The target was a DUF3846 domain-containing protein from Streptomyces.

Target sequence: MPNTRTITGFALLVRTDGQFRLLDWPANDDQHLKILYAACDCDHIDAVQITDHLTMWVDDEGMLNDSALNQGATLLYALHRPLHQPYFGHALFTGGADAEGNTLGLTELEATRLVEIYLTAGTIPAQRTTR

Starting minibinder sequence: SLSRKQQYKLFMKLLNRLSKREPDSKEELKELIKAKKEIMEKLKSYEEEGDFELISLPIITADFQVETKNSKAKEKMLELKKEVNEAIAEVKSQ

Structure prediction before any mutation:
């Protein structure tokens, strides 16, 4: 049995301007790097594991490459883990990993929830103490 | 573009959709407000230190793209997009 024959999942691209795109994440691993480099538009990509079921892919040289701050991706990270740095450049969110370390896509439910969380968090009013 | 009151009304509408368990949605609202407050303070701290320029996040863009071949998922996301746009329009009309 092919150990990577899982259902095609999803990935969520969050751009630096706050817009996002829902993409397919194919079950076949051979397309994953191509998708990552195309979506993030960078030469070097790094995996940032946010939860056991959520991985963020982002340019590990984004700040040095003068890429724009990705407030959306930084916000999504901070809603799951304590924030220790901002993130720069476009970011792609995928699911967890299987027992062999292969990157899984988000399920339909996970992708829907992530989009709803992103849209909901982006509507929270700015703090009044910051003016 | 939305006023703070409009943003709160929109937030409550979207939060209610996010939670399938309506009895606890007010507690989830409190947690999200706390989290966003802490996040914005931390991002502002980074801006004040001069490490990067803080760019205002567009609070809502209902112009997201759905580039999946899965027709069921596409329909679900387009329905969500429509519902978000309708909620925004409703809040703006008030």
């Amino acid at each position: 049995m092919p150990n990577t024959r899982t259902i095609t999942g999803f990935a969520l691209l969050v751009r630096t301007d706050g817009q996002f795109r829902l993409l397919d994440w194919p079950a076949n691993d051979d397309q994953h790097l191509k998708i990552l480099y195309a979506a993030c538009d960078c030469d070097h990509i790094d995996a940032v594991q946010i939860t056991d079921h959520l991985t963020m892919w982002v340019d590990d040289e984004g700040m040095l490459n003068d890429s724009a701050l990705n407030q959306g991706a930084t916000l999504l990270y901070a809603l799951h883990r304590p924030l220790h740095q901002p993130y720069f450049g476009h970011a792609l969110f995928t699911g967890g990993a299987d027992a062999e370390g292969n990157t899984l896509g988000l399920t339909e439910l996970e992708a829907t929830r992530l989009v709803e969380i992103y849209l909901t968090a982006g509507t929270i009013p700015a703090q009044r103490t910051t003016r | 573009s939305l006023s703070r009151k409009q943003q709160y009304k929109l937030f409550m509408k979207l939060l209610n959709r996010l939670s399938k368990r309506e009895p606890d949605s007010k507690e989830e609202l409190k947690e999200l407000i706390k989290a966003k407050k802490e996040i914005m303070e931390k991002l502002k701290s980074y801006e004040e230190e001069g490490d990067f320029e803080l760019i205002s996040l567009p609070i809502i863009t209902a112009d997201f793209q759905v580039e999946t071949k899965n027709s069921k998922a596409k329909e679900k996301m387009l329905e969500l997009k429509k519902e978000v746009n309708e909620a925004i329009a409703e809040v703006k009309s008030q």

All structures and binding outcomes described here were computed predictions, not measurements.

## Candidate 1: F11L

Relative to the starting design, F11L reduced predicted binding. Phe11, in the binder's first helix, had rested against target Thr120, Thr123 and Ile124, whereas the leucine variant could not be placed reliably. The smaller side chain probably covered this stretch less well than the ring. The starting design remained the running best.

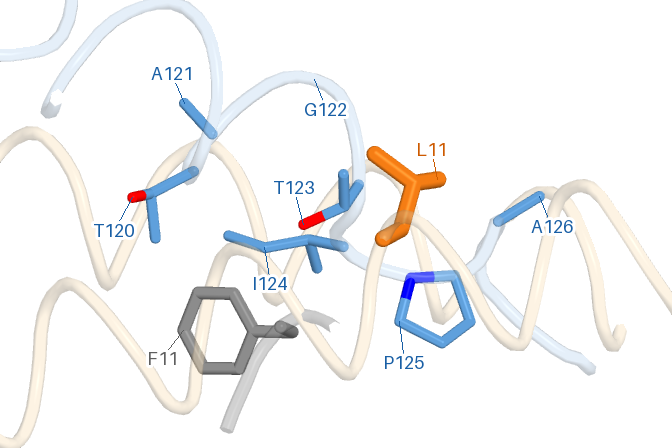
F11L laid onto the earlier pose near target Thr120, Thr123 and Ile124, with the old side chain gray, the new one orange and target residues blue. Each close-up shows one of several predicted models, with close polar atoms joined by dashes; the description keeps to bonds found in a majority of the models.

## Candidate 2: Q65A

As modelled, Q65A made little difference to binding and was not kept. Binder Gln65 had formed backbone-to-backbone hydrogen bonds with target Phe20 and Leu22 and touched Arg21. Alanine preserved the Leu22 and Arg21 interactions, suggesting that this loop position worked largely through its main chain.

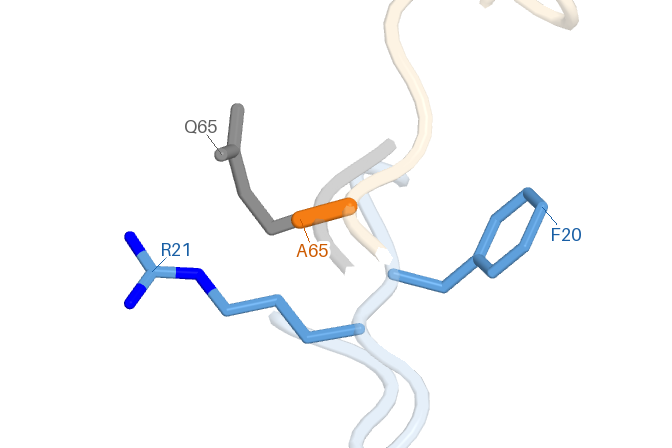
Q65A beside target Phe20 and Arg21.

## Candidate 3: K36Y+K69E

K36Y+K69E enhanced predicted affinity and became the running best. In the binder's second helix, Tyr36 still lay against target Ile124 but lost the lysine's hydrogen bond to the Ala121 backbone. Binder Glu69 retained a backbone hydrogen bond to target Asp24. A ring may have suited the nonpolar isoleucine better, but neither substitution was tested alone.

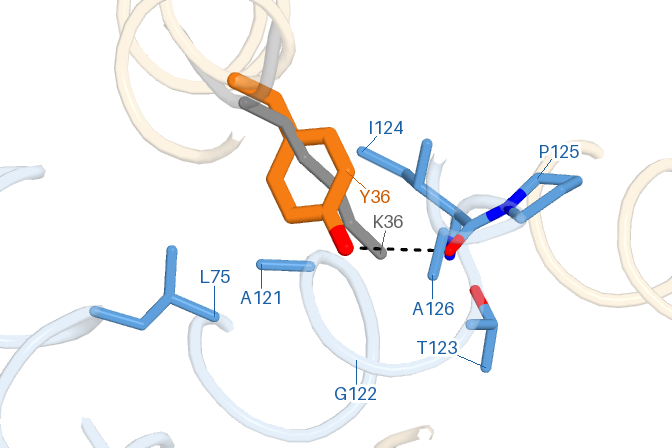
K36Y near target Ala121, Ile124 and Pro125.

## Candidate 4: E22F

Per the model, E22F probably enhanced recognition of the target, and it was carried forward. The binder's loop residue Glu22 had sat near the like charge of target Glu116. Phenylalanine instead settled against target Leu109, Thr112 and Arg113, while binder Ser25 gained a hydrogen bond to that arginine. The substitution apparently exchanged repulsion for nonpolar packing.

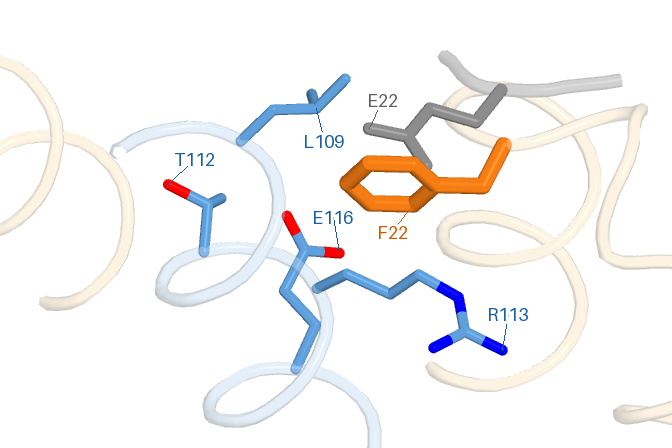
E22F among target Leu109, Thr112, Arg113 and Glu116.

## Candidate 5: F22K

All told, the F22K variant was predicted to bind far more weakly and was discarded. Lysine found no stable partner, and the neighbouring contacts gained with binder Phe22 disappeared. A charge complementary to target Glu116 was evidently no replacement for the ring's packing.

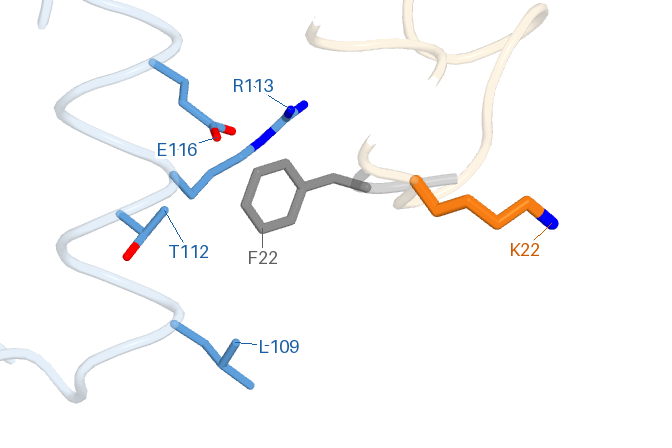
F22K near target Leu109, Thr112, Arg113 and Glu116.

## Candidate 6: R17H

The computed affinity with R17H roughly equalled that of the running best, so Arg17 stayed in the binder's first helix. Its salt bridge to target Glu116 became a hydrogen bond from histidine, suggesting that a polar partner sufficed there.

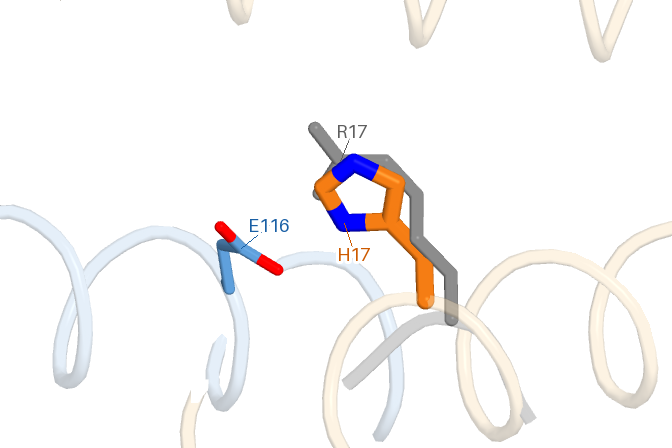
R17H beside target Glu116.

## Candidate 7: E69Y

E69Y did essentially nothing to predicted binding and was not adopted. Binder Tyr69 leaned on target Asp24 in place of the earlier backbone hydrogen bond, and nearby loop contacts to target Phe10, Arg21 and Leu22 were lost. The new packing may have offset those losses.

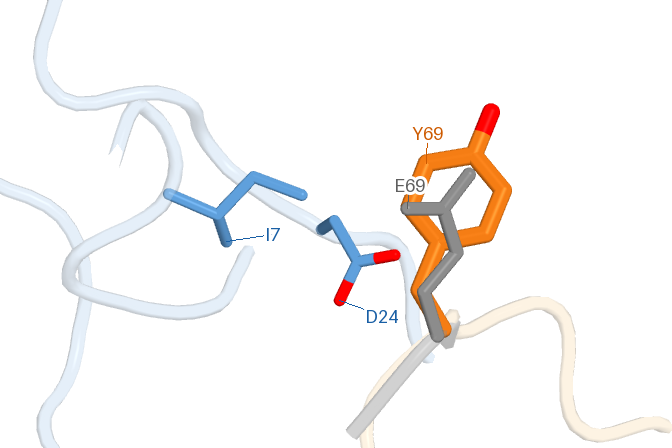
E69Y near target Ile7 and Asp24.

## Candidate 8: F22P+Y36K

F22P+Y36K was a large loss for predicted binding and was rejected. Binder Phe22 had covered target Leu109, Thr112 and Arg113, while binder Tyr36 by then hydrogen-bonded to the backbone of target Ile124 and Pro125. Without both rings, no dependable complex emerged. The F22K result made position 22 a plausible cause, although the two effects were not separated.

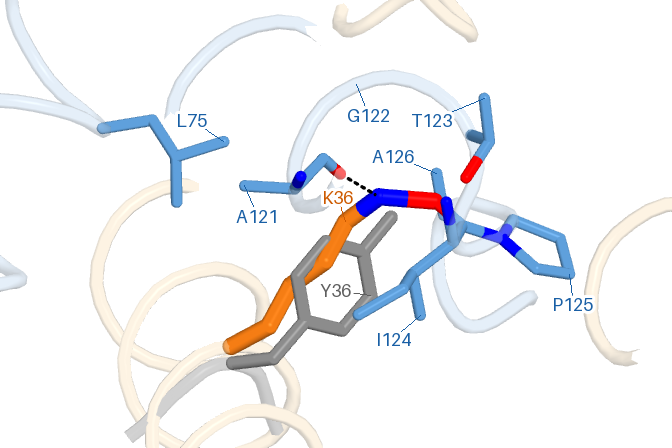
Y36K near target Ala121, Ile124 and Pro125.

## Candidate 9: I55L

In the modelled complex, I55L was about neutral for affinity, and the running best stood. This binder loop residue kept its backbone hydrogen bond to target Gln71, while its packing moved from target Asp17 to Gln71, apparently an even exchange between isomeric side chains.

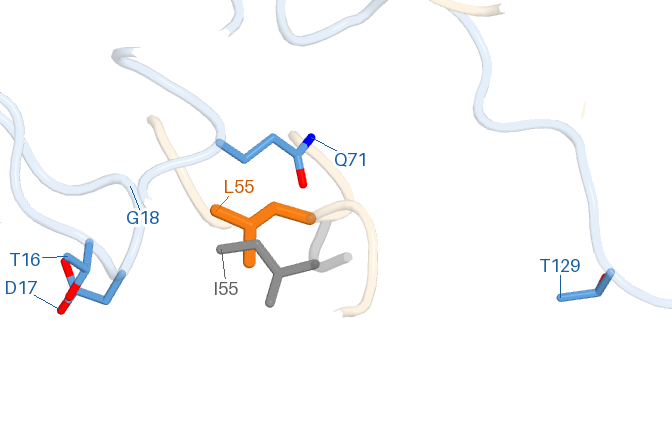
I55L near target Asp17 and Gln71.

## Candidate 10: A73L

According to the prediction, A73L probably improved recognition, and it joined the running best. Ala73, in the binder's fourth helix, had touched target Phe10 and Glu108. Leucine engaged Phe10 and Leu22 instead, plausibly filling a hydrophobic space on the target's strands that a methyl group could not span.

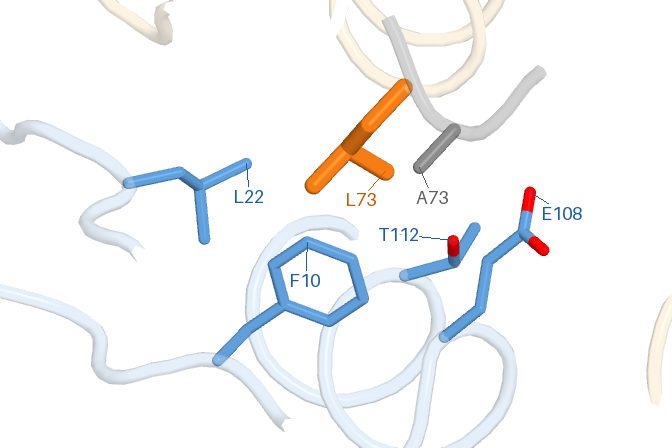
A73L among target Phe10, Leu22, Glu108 and Thr112.

## Candidate 11: E79D

Overall, the E79D variant was expected to bind much as before and was set aside. Neither acid at this position in the binder's fourth helix held a lasting contact with the target, so shortening the side chain presumably mattered little.

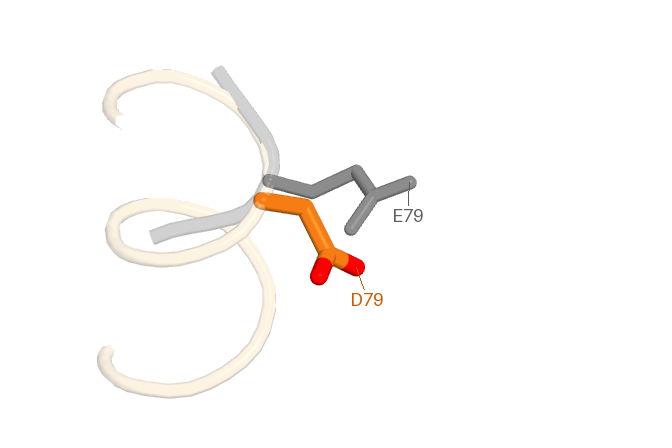
E79D, with no target residue close enough to be drawn.

## Candidate 12: L2Q+F64Y

The predicted affinity of L2Q+F64Y fell far behind that of the running best, and both substitutions were dropped. Binder Leu2 had made no persistent contact, whereas binder Phe64 had nestled against target Phe20 and Leu119. The variant's placement was uncertain. A hydroxyl in that nonpolar site may have been costly, but an effect of L2Q could not be excluded.

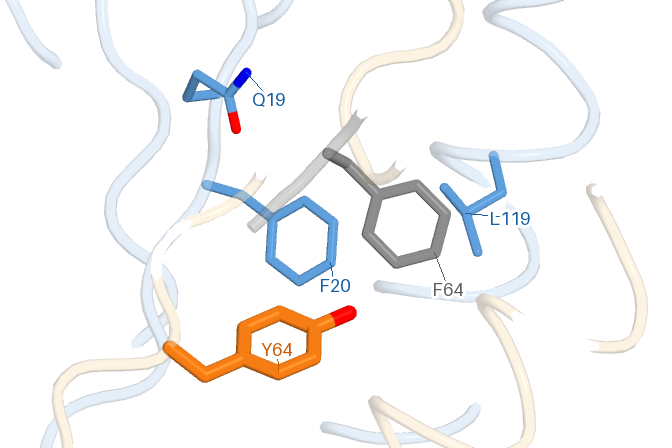
F64Y laid onto the earlier pose, near target Gln19, Phe20 and Leu119.

## Candidate 13: E67W

E67W left computed binding essentially unchanged and was not retained. The binder loop lost its salt bridge to target Arg21, but tryptophan lay against Arg21 and Leu23 and kept the backbone pairing with target Leu22. Added packing may have compensated for the missing charge.

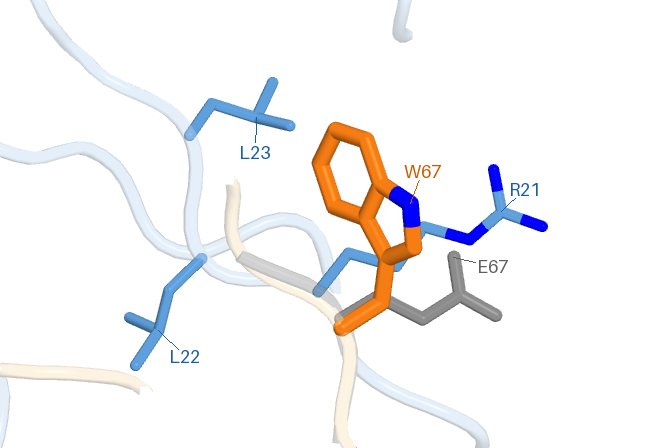
E67W beside target Arg21, Leu22 and Leu23.

## Candidate 14: Y46G+A87L

Y46G+A87L was a gain for modelled binding and became the running best. Glycine removed binder Tyr46's contact with target Pro86, and binder position 87, in the fourth helix, had no regular target partner before or after. The binder shifted, bringing its Glu28, Glu31 and Leu32 against target His80, Leu79 and Thr120, respectively. This reseating of the second helix may have explained the gain, which could not be assigned to either substitution.

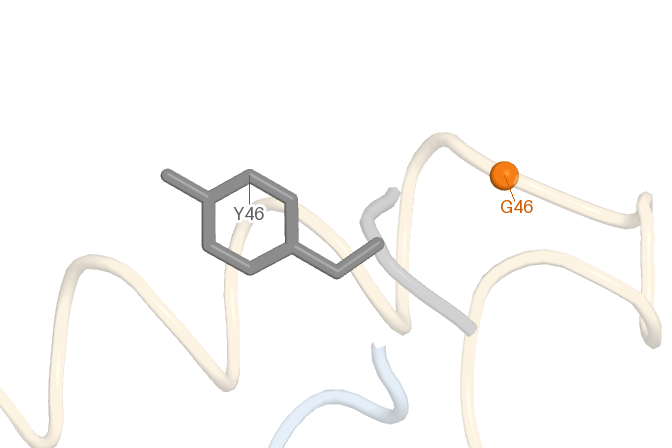
Y46G with the old binder laid onto the new pose and no target residue close enough to be drawn.

## Candidate 15: T61R

T61R was an affinity-reducing substitution in the prediction and was not kept. Thr61, in the binder's third helix, had only grazed target Leu119, and arginine merely brushed target Gln19. These marginal contacts did not explain the loss.

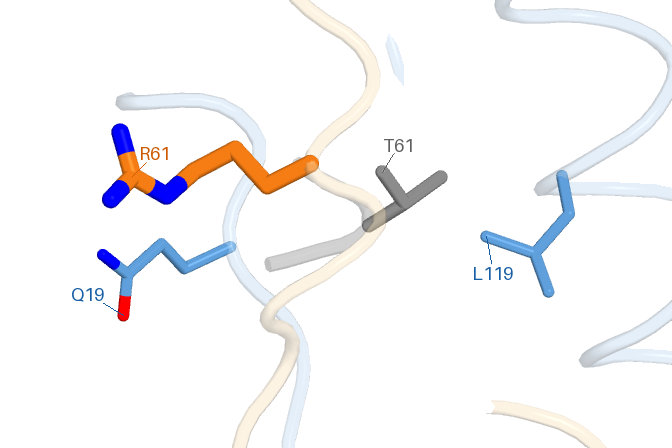
T61R near target Gln19 and Leu119.

## Candidate 16: E28A+E67Q

Per the model, E28A+E67Q probably impaired recognition severely, and it was rejected. Binder Glu28 had formed a salt bridge with target Arg113 and touched His80 and Ile117, while binder Glu67 had paired with target Arg21. The variant had no reliable binding orientation. Since E67W had been tolerated, suspicion fell on E28A, although that comparison involved another side chain and an earlier pose.

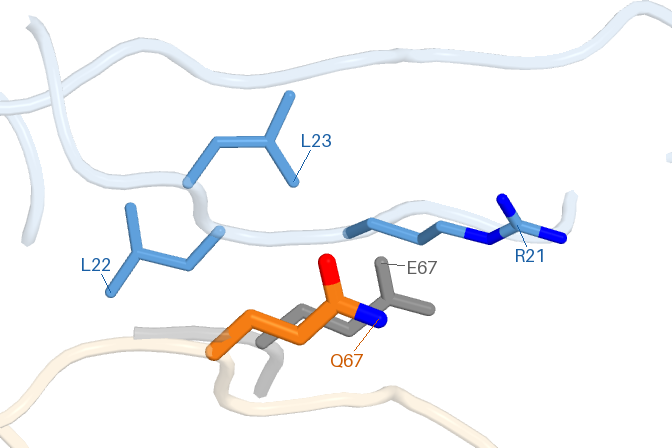
E67Q beside target Arg21, Leu22 and Leu23.

## Candidate 17: M77K

The M77K variant was predicted to bind far more weakly and was discarded. Met77, in the binder's fourth helix, had fitted among target Leu22, Thr112 and Val115. Lysine yielded no trustworthy complex, probably because burying a charge in this largely nonpolar site was too costly.

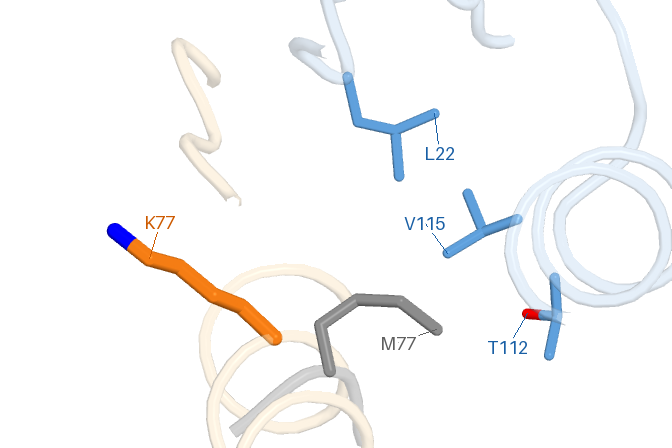
M77K among target Leu22, Thr112 and Val115.

## Candidate 18: L18I

The computed affinity with L18I trailed that of the running best, so Leu18 stayed in the binder's first helix. Isoleucine kept the contacts with target Glu116 and Ile117 and added Thr120. However, binder Arg21 lost its packing against target Glu116, and binder Gln65 lost interactions with target Phe20 and Arg21. Branching nearer the backbone may have disturbed the wider fit.

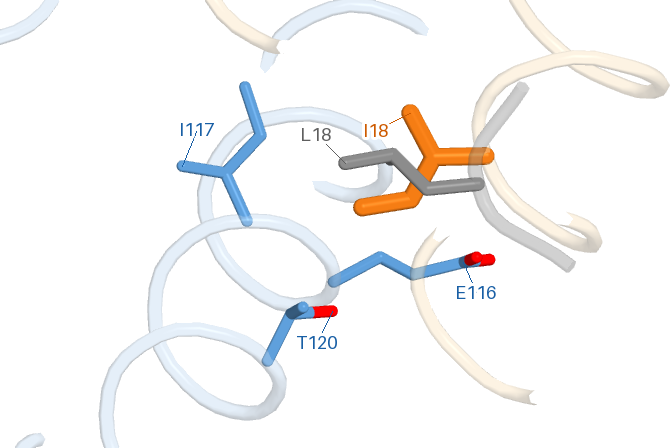
L18I near target Glu116, Ile117 and Thr120.

## Candidate 19: E53D+M77V

E53D+M77V sharply reduced predicted binding and was not adopted. Both substitutions shortened binder side chains: Glu53 had reached target Arg128, and Met77 had reached target Leu22, Thr112 and Val115. The variant could not be positioned with confidence. Valine may have underfilled the methionine's site, though E53D could also have contributed.

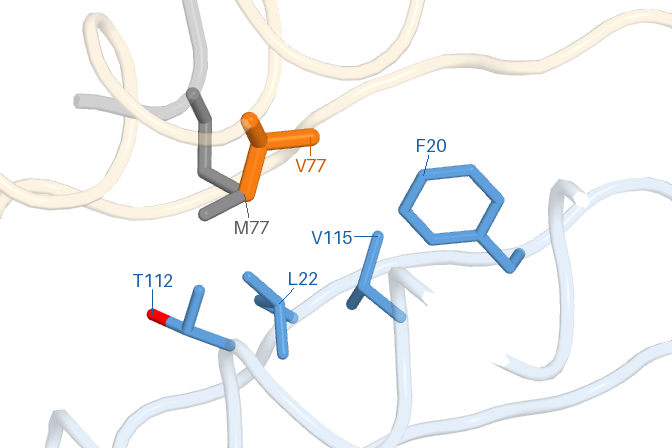
M77V near target Phe20, Leu22, Thr112 and Val115.

## The final design and the target's preferences

Candidate 14 was the best overall, carrying E22F+K36Y+Y46G+K69E+A73L+A87L. It was predicted to bind far better than the starting design, through a confidently modelled interface.

Final sequence: SLSRKQQYKLFMKLLNRLSKRFPDSKEELKELIKAYKEIMEKLKSGEEEGDFELISLPIITADFQVETENSKLKEKMLELKKEVNELIAEVKSQ

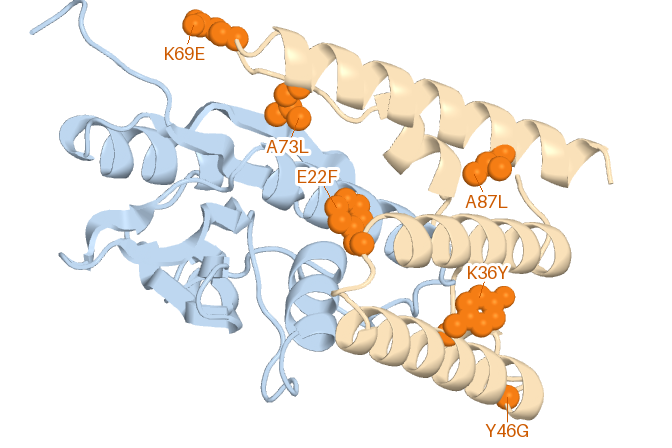
The final complex, with the target pale blue, the binder pale orange and side chains that differ from the start as orange spheres.

The predictions favored substantial nonpolar side chains at several binder positions: Phe11 against target Thr120 and Ile124, Phe22 against target Leu109, Thr112 and Arg113, Leu73 against target Phe10 and Leu22, and Met77 among target Leu22, Thr112 and Val115. Support for binder Tyr36 on target Ile124, binder Phe64 on target Phe20 and binder Glu28 opposite target Arg113 came from paired substitutions and was less certain, as was that for binder Gly46 and Leu87.

Along the target strand from Phe20 to Asp24, the models favored backbone hydrogen bonding and tolerated the single substitutions tried at binder positions 65, 67 and 69. They disfavored a charge at binder position 22, lysine at 77, leucine in place of the ring at 11, isoleucine at 18, arginine at 61 and, more tentatively, an added hydroxyl at 64 or a shorter side chain at 77.